# Supplementary Note: Substitutions in a Nanobody Against the Sporulation Protein SsgA

The target is the sporulation protein SsgA, possibly a single domain of it: MHALTTPITMRLITGERHTRDLDVAWSYRPDDPCVISLDFRGSGSDAVWELSRDLLAAGVRTPAGEGDVHVSPFDGTRTLIALGGVEGVALLAVRTEELDRFLAATDELVPAGSEHSRIDWDHDLARLLAG

The starting nanobody, numbered sequentially rather than by an antibody scheme: QVQLQESGGGLVQAGGSLRLSCAASGRTFGIRIVGWFRQAPGKEREFVAAVQWSGDNTYYADSVKGRFTISRDNAKNTVFLQMNSLKPEDTAVYYCAGVARREGGDDGGTDTYWGKGTQVTVSS

All structures and binding changes described here come from a structure prediction model; nothing was measured in the lab.

## G55R and A97W

With the starting nanobody as the template, this step makes two substitutions, G55R in CDR2 and A97W in CDR3. Predicted affinity falls sharply, and the template stays as it was. In the template, G55 lies beside the target's H116 and A97 beside its L128, each with only slight contact. The model no longer places the variant confidently, so no new contacts can be read. Both substitutions put a large side chain where there was a very small one, and crowding is a plausible reason.

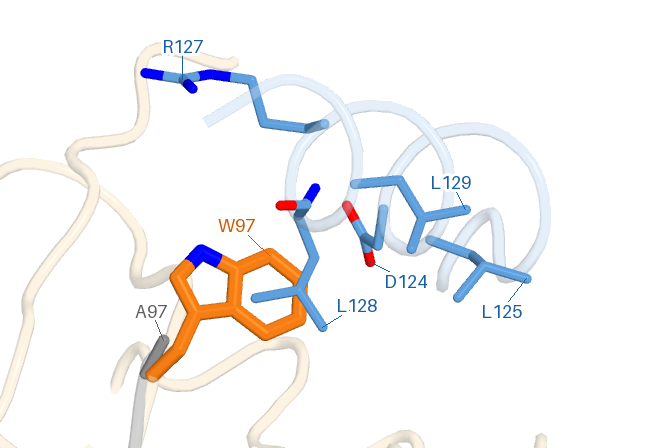
Close-up of A97W, with the variant laid onto the earlier design's pose, near target residues D124, L125, R127, L128 and L129; the old side chain is gray, the new one orange and the target blue. Throughout, dashed lines are the polar contacts of just the one model drawn; the text follows the consensus of the predictions, so the two can differ.

## G30H, Y59G and E103V

This step combines G30H in CDR1, Y59G in CDR2 and E103V in CDR3. Computed binding goes up, and all three substitutions enter the template. G30 had no steady contact, whereas H30 hydrogen-bonds to the target's E50 and packs against it. Y59 had packed on the target's L125; G59 only grazes W121, while the binder's F47 now reaches L125. V103 stays near E50, as E103 did, and R27 loses its salt bridge with E50. Removing a negative charge from beside E50 may contribute, but the three changes cannot be separated.

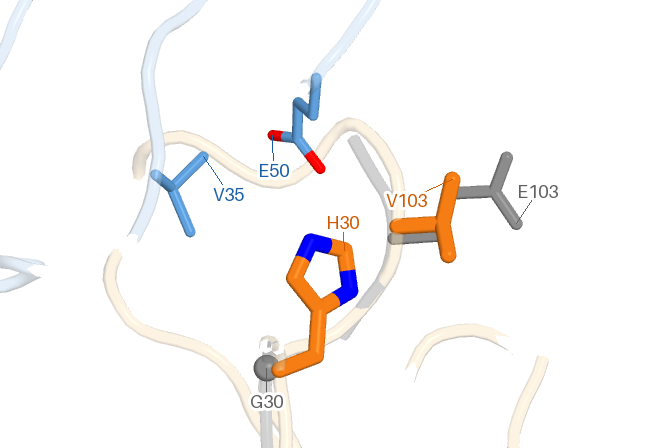
Close-up of G30H and E103V near target residues V35 and E50.

## F29E and T112E

The substitutions are F29E in CDR1 and T112E in CDR3. Together they are expected to help, and both are carried forward. F29 had packed on the target's V35, E50, L51 and S52; E29 instead sits near E66, a residue of the same charge, which does not look favorable in itself. T112 had a hydrogen bond to R127, and E112 forms a salt bridge with that residue and packs on G131. Opposite charges at E112 and R127 offer a likely reason for the gain. Nearby, H30 switches its hydrogen bond from E50 to E66, R101 packs on V35, and the backbone of G104 pairs with that of E50.

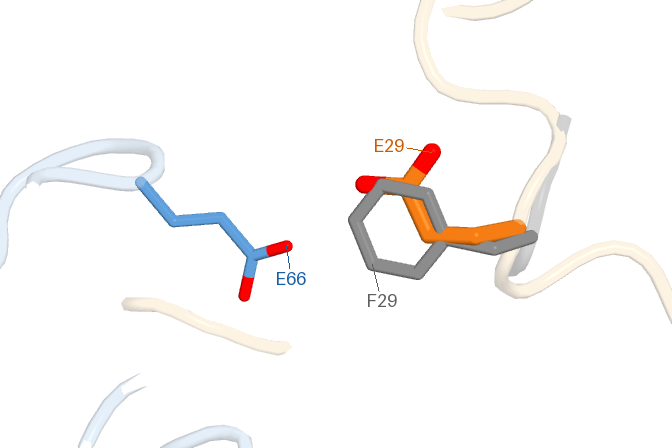
Close-up of F29E, with the old binder laid onto the new pose, near target residue E66.

## R32K, R101N and G105W

Here R32K falls in CDR1, and R101N and G105W in CDR3. The trio is expected to hurt binding badly, and the template is kept. In it, R32 packs on the target's I119 and D124 and forms a salt bridge with D124. R101 bridges to both D32 and E50, and G105 pairs backbone to backbone with E50. The variant has no reliable modelled pose. N101 is neutral and cannot replace the salt bridges of R101, which may be part of the problem, though G105W also adds much bulk.

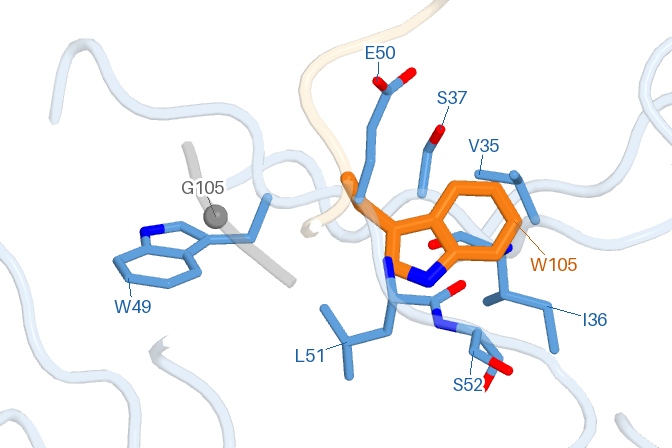
Close-up of G105W, with the variant laid onto the earlier design's pose, near target residues V35, I36, S37, W49, E50, L51 and S52.

## H30S, N57I and D106S

One substitution falls in each CDR: H30S in CDR1, N57I in CDR2 and D106S in CDR3. Computed binding goes down steeply, so none is kept. In the template, H30 hydrogen-bonds to the target's E66, N57 packs on W121, and D106 packs on W49. The model gives no trustworthy placement for the variant. Serine is much smaller than histidine and may fail to reach E66, but the result does not show which of the three does the damage.

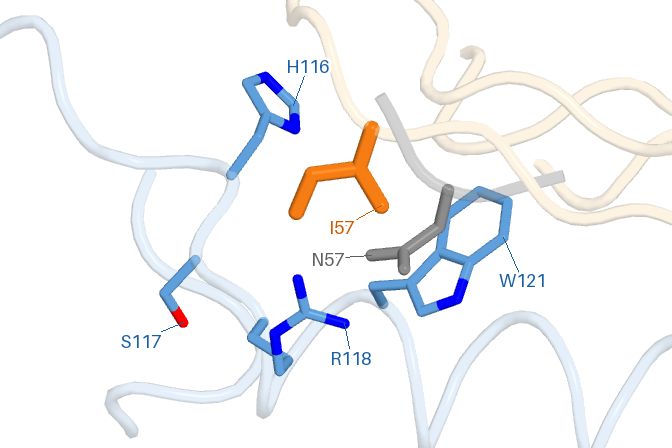
Close-up of N57I near target residues H116, S117, R118 and W121.

## E29F and R101G

E29F returns a CDR1 position to its starting residue, and R101G strips a CDR3 side chain. Predicted affinity drops by a large margin, and the template is unchanged. F29 recovers its packing on the target's V35, E50, L51 and S52, and H30 moves back to E50. G101, however, only brushes D32 and R127, where R101 had bridged to D32 and E50. The backbone pairing of G104 with E50 and D68 disappears as well. Losing a positive charge that faced two acids is the likelier cause, though the return of F29 cannot be cleared.

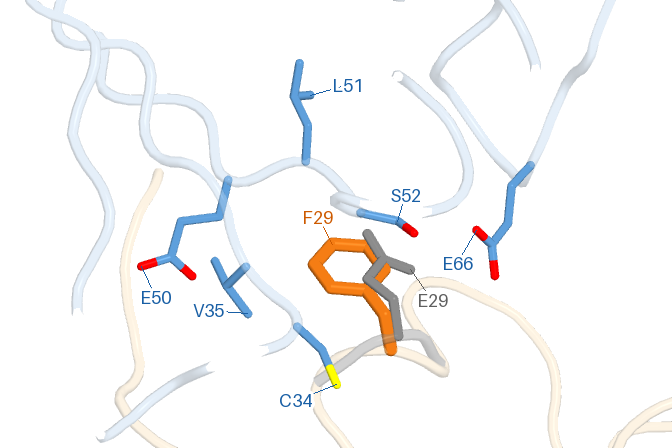
Close-up of E29F, with the old binder laid onto the new pose, near target residues C34, V35, E50, L51, S52 and E66.

## S54F and G59Y

Both substitutions lie in CDR2: S54F introduces an aromatic ring, and G59Y restores the starting tyrosine. The pair is expected to hurt a great deal, and neither is carried forward. F54 packs on the target's H116, which S54 hardly met, and Y59 packs on L125, where G59 had only grazed W121. R32 also gains a salt bridge with D32, while F47 gives up its packing on L125. More contact thus comes with much weaker computed binding, and the contacts do not explain why.

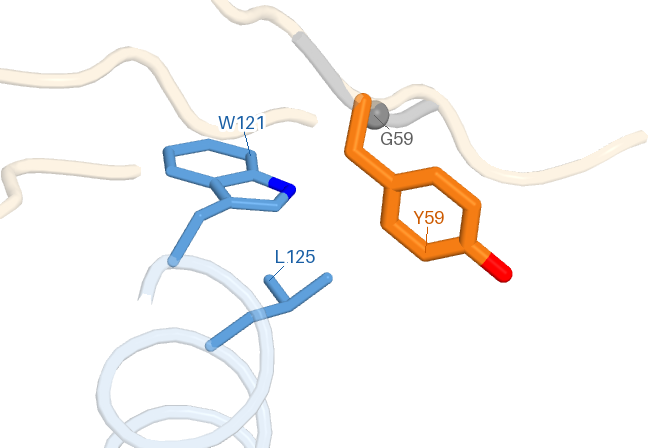
Close-up of G59Y near target residues W121 and L125.

## R102F, G104L and D106P

Three CDR3 residues change at once: R102F, G104L and D106P. Computed binding falls heavily, and the template stands. In it, R102 lies close to the target's E50, the backbone of G104 pairs with E50 and D68, and D106 packs on W49. The variant cannot be placed with confidence. Leucine adds a bulky side chain at G104, where the loop backbone meets the target, and this may push the two apart; proline at 106 could also strain the loop.

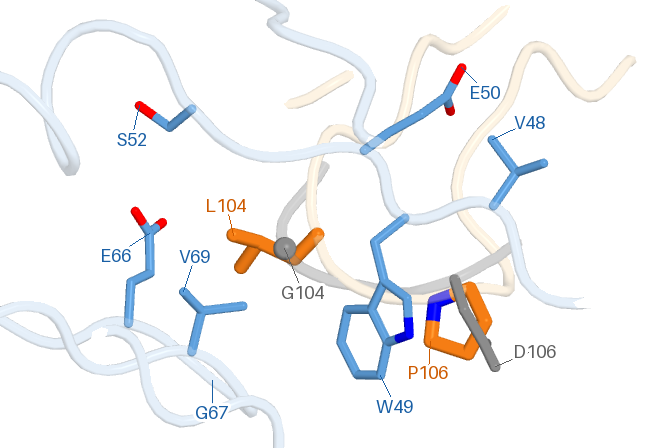
Close-up of G104L and D106P near target residues V48, W49, E50, S52, E66, G67 and V69.

## R32F and T110R

This step replaces a charged CDR1 residue, R32F, and adds a charge in CDR3, T110R. The predicted effect is a severe loss, and the template remains. R32 packs on the target's I119 and D124 and bridges to D124, while T110 hydrogen-bonds to R127 through both its backbone and its side chain. No dependable pose emerges for the variant. A new arginine beside R127 would bring like charges together, a plausible reason, while F32 gives up the attraction to D124.

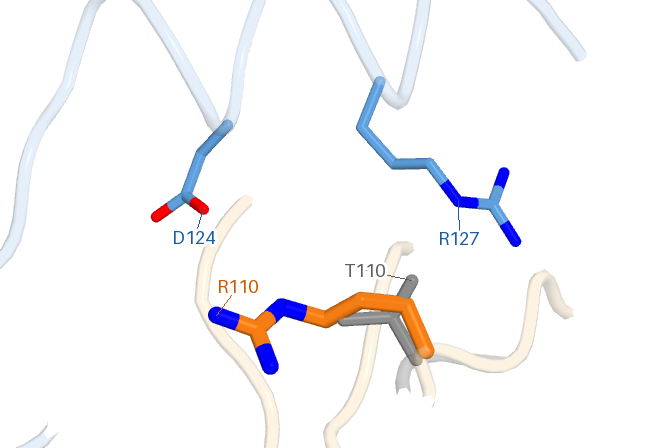
Close-up of T110R, with the variant laid onto the earlier design's pose, near target residues D124 and R127.

## N57Q, R101H and G104A

The substitutions are N57Q in CDR2, with R101H and G104A in CDR3. Predicted affinity again falls far below the template's, and none is adopted. The modelled pose shifts. Q57 still packs on the target's W121, but H101 leaves D32 and E50 for P33, C34 and the backbone of E115. A104 packs on V35, E50 and L51 in place of the backbone pairing of G104. R102 takes up salt bridges with D32 and E50, and D111 one with R127, while H30 loses its hydrogen bond to E66. Charge pairing with D32 and E50 therefore seems insufficient unless the loop is also well seated.

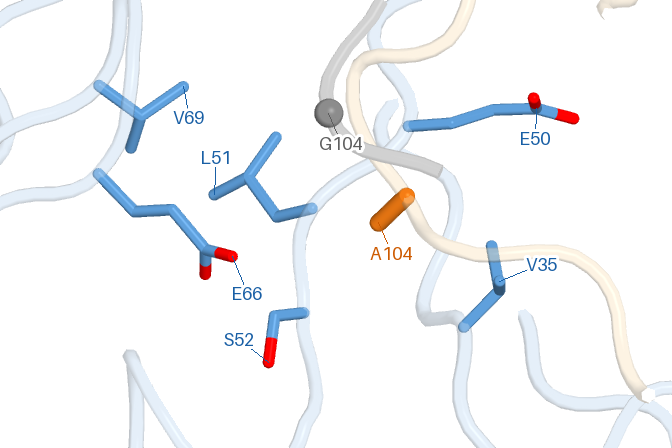
Close-up of G104A near target residues V35, E50, L51, S52, E66 and V69.

## R27K, G104S and T110S

Each of these substitutions is modest: R27K in CDR1, and G104S and T110S in CDR3. They are nonetheless expected to weaken binding greatly, and the template is retained. R27 lies near the target's E66 and G67, G104 pairs by backbone with E50 and D68, and T110 hydrogen-bonds to R127. The model finds no pose it can support. Lysine keeps the charge of R27 and serine keeps the hydroxyl of T110, so the side chain added at G104 is a reasonable suspect, though not an isolated one.

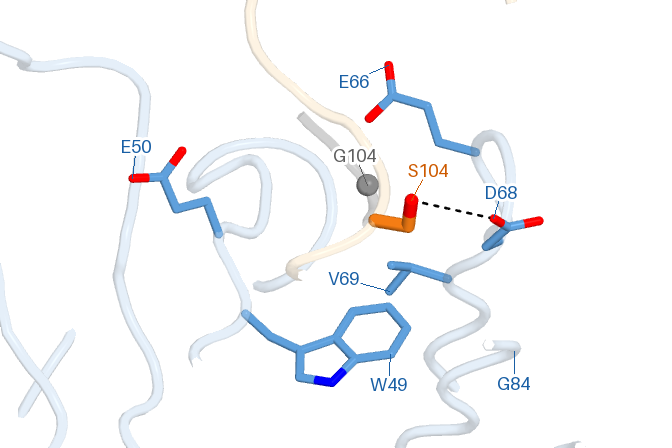
Close-up of G104S near target residues W49, E50, E66, D68, V69 and G84.

## H30K and T58G

H30K changes CDR1 and T58G changes CDR2. Computed binding goes down by a wide margin, leaving the template in place. H30 hydrogen-bonds to the target's E66, and T58 makes slight contact with W121. The variant has no confidently modelled position. A lysine near E66 looks reasonable on charge alone, so the contacts leave this result unexplained; glycine at 58 might loosen the loop.

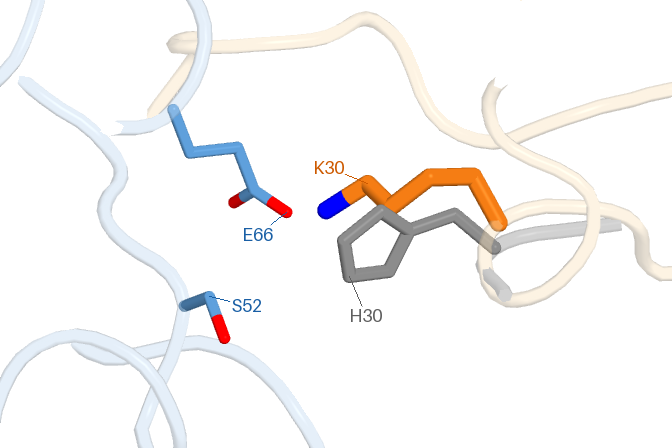
Close-up of H30K, with the variant laid onto the earlier design's pose, near target residues S52 and E66.

## S54G and D106N

S54G trims a CDR2 side chain, and D106N removes a charge in CDR3. Predicted affinity rises, and both substitutions join the template. G54 stays as lightly placed beside the target's H116 as S54 was, and N106 still packs on W49. The side chain of Q52 gains a hydrogen bond to the backbone of H116. Asparagine keeps the approximate size of aspartate without its negative charge, which may suit a surface that also presents E50, E66 and D68. The share owed to each substitution is unknown.

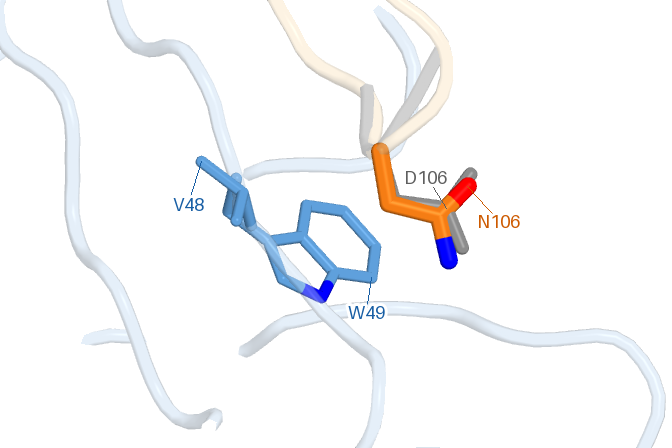
Close-up of D106N near target residues V48 and W49.

## Q52D and E112V

The pair is Q52D in CDR2 and E112V in CDR3. Computed binding goes down, clearly though not drastically, and the template is kept. D52 still packs on the target's W121 but loses the hydrogen bond to the backbone of H116. V112 only skims R127 and G131, where E112 had bridged to R127. R27 gains a salt bridge with E66, and R32 no longer packs on I119. Valine has no charge to offer R127, a likely part of the loss.

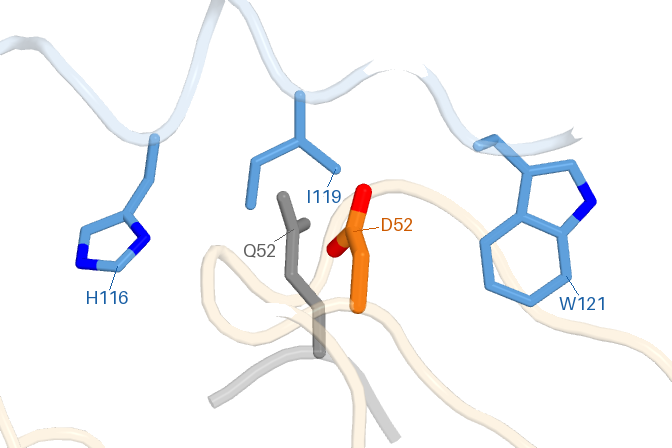
Close-up of Q52D near target residues H116, I119 and W121.

## G35Y and G54P

Two glycines are replaced, G35Y in CDR1 and G54P in CDR2. The change is expected to be strongly harmful, and the template does not move. G35 sits near the target's L128 and G54 near H116, both in slight contact. The variant yields no credible pose. Tyrosine is far larger than glycine and may not fit at 35, while proline could stiffen the loop at 54.

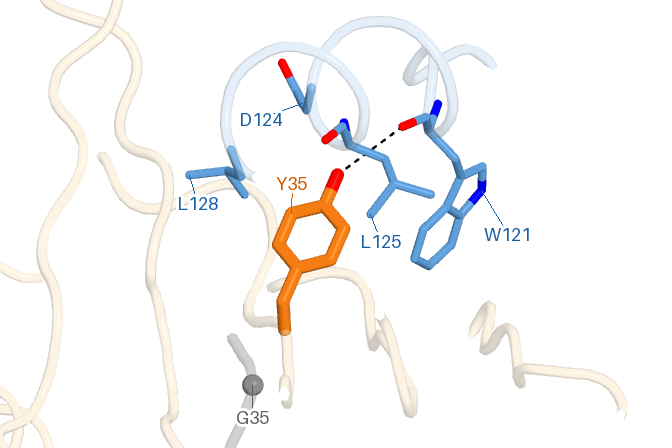
Close-up of G35Y near target residues W121, D124, L125 and L128.

## The best design

The best design overall is the template formed with S54G and D106N. It also carries G30H, Y59G, E103V, F29E and T112E, and its computed binding is far stronger than that of the starting nanobody, with a confidently modelled interface.

The best design's sequence: QVQLQESGGGLVQAGGSLRLSCAASGRTEHIRIVGWFRQAPGKEREFVAAVQWGGDNTGYADSVKGRFTISRDNAKNTVFLQMNSLKPEDTAVYYCAGVARRVGGNDGGTDEYWGKGTQVTVSS

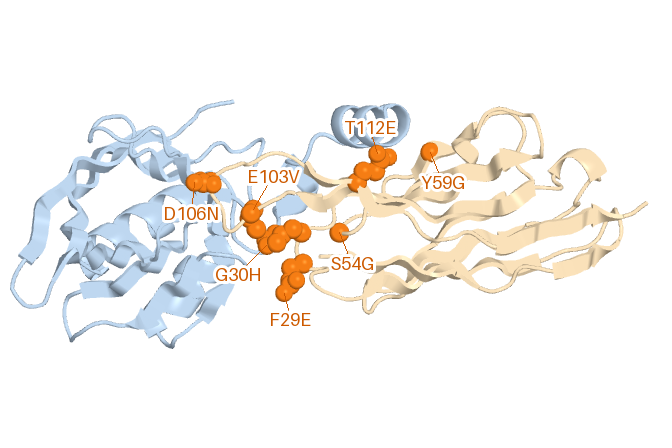
The whole final complex, with the target in pale blue, the binder in pale orange, and the side chains that differ from the start as orange spheres.

## What this target wants from a binder

The predictions favor a greasy center ringed by matched charges. I33, F37, F47 and V99 cover the target's L125, L128 and L129; none of them was varied, so their importance is inferred from contacts alone. Q52 and N57 lie against W121, and Q52 also holds the backbone of H116.

Around this center, position 101 favors arginine, facing D32 and E50: asparagine, glycine and histidine all came with large predicted losses. Arginine also looks best at 32, near D124. Near R127, the predictions favor glutamate at 112 and threonine at 110, and speak against another positive charge. Histidine at 30 suits E66 better than serine or lysine did, and asparagine at 106 suits W49.

Glycines 104 and 105 meet the target through their backbone, and every side chain tried there accompanied a large loss. Small residues also seem wise at 35, 54, 55 and 97. Added contact is no guarantee, as F54 and Y59 showed together.

Every step changed at least two residues, so these preferences remain provisional position by position. E29, close to the like-charged E66, is the least explained part of the design. Testing single substitutions would be the clearest way to sort out the contributions.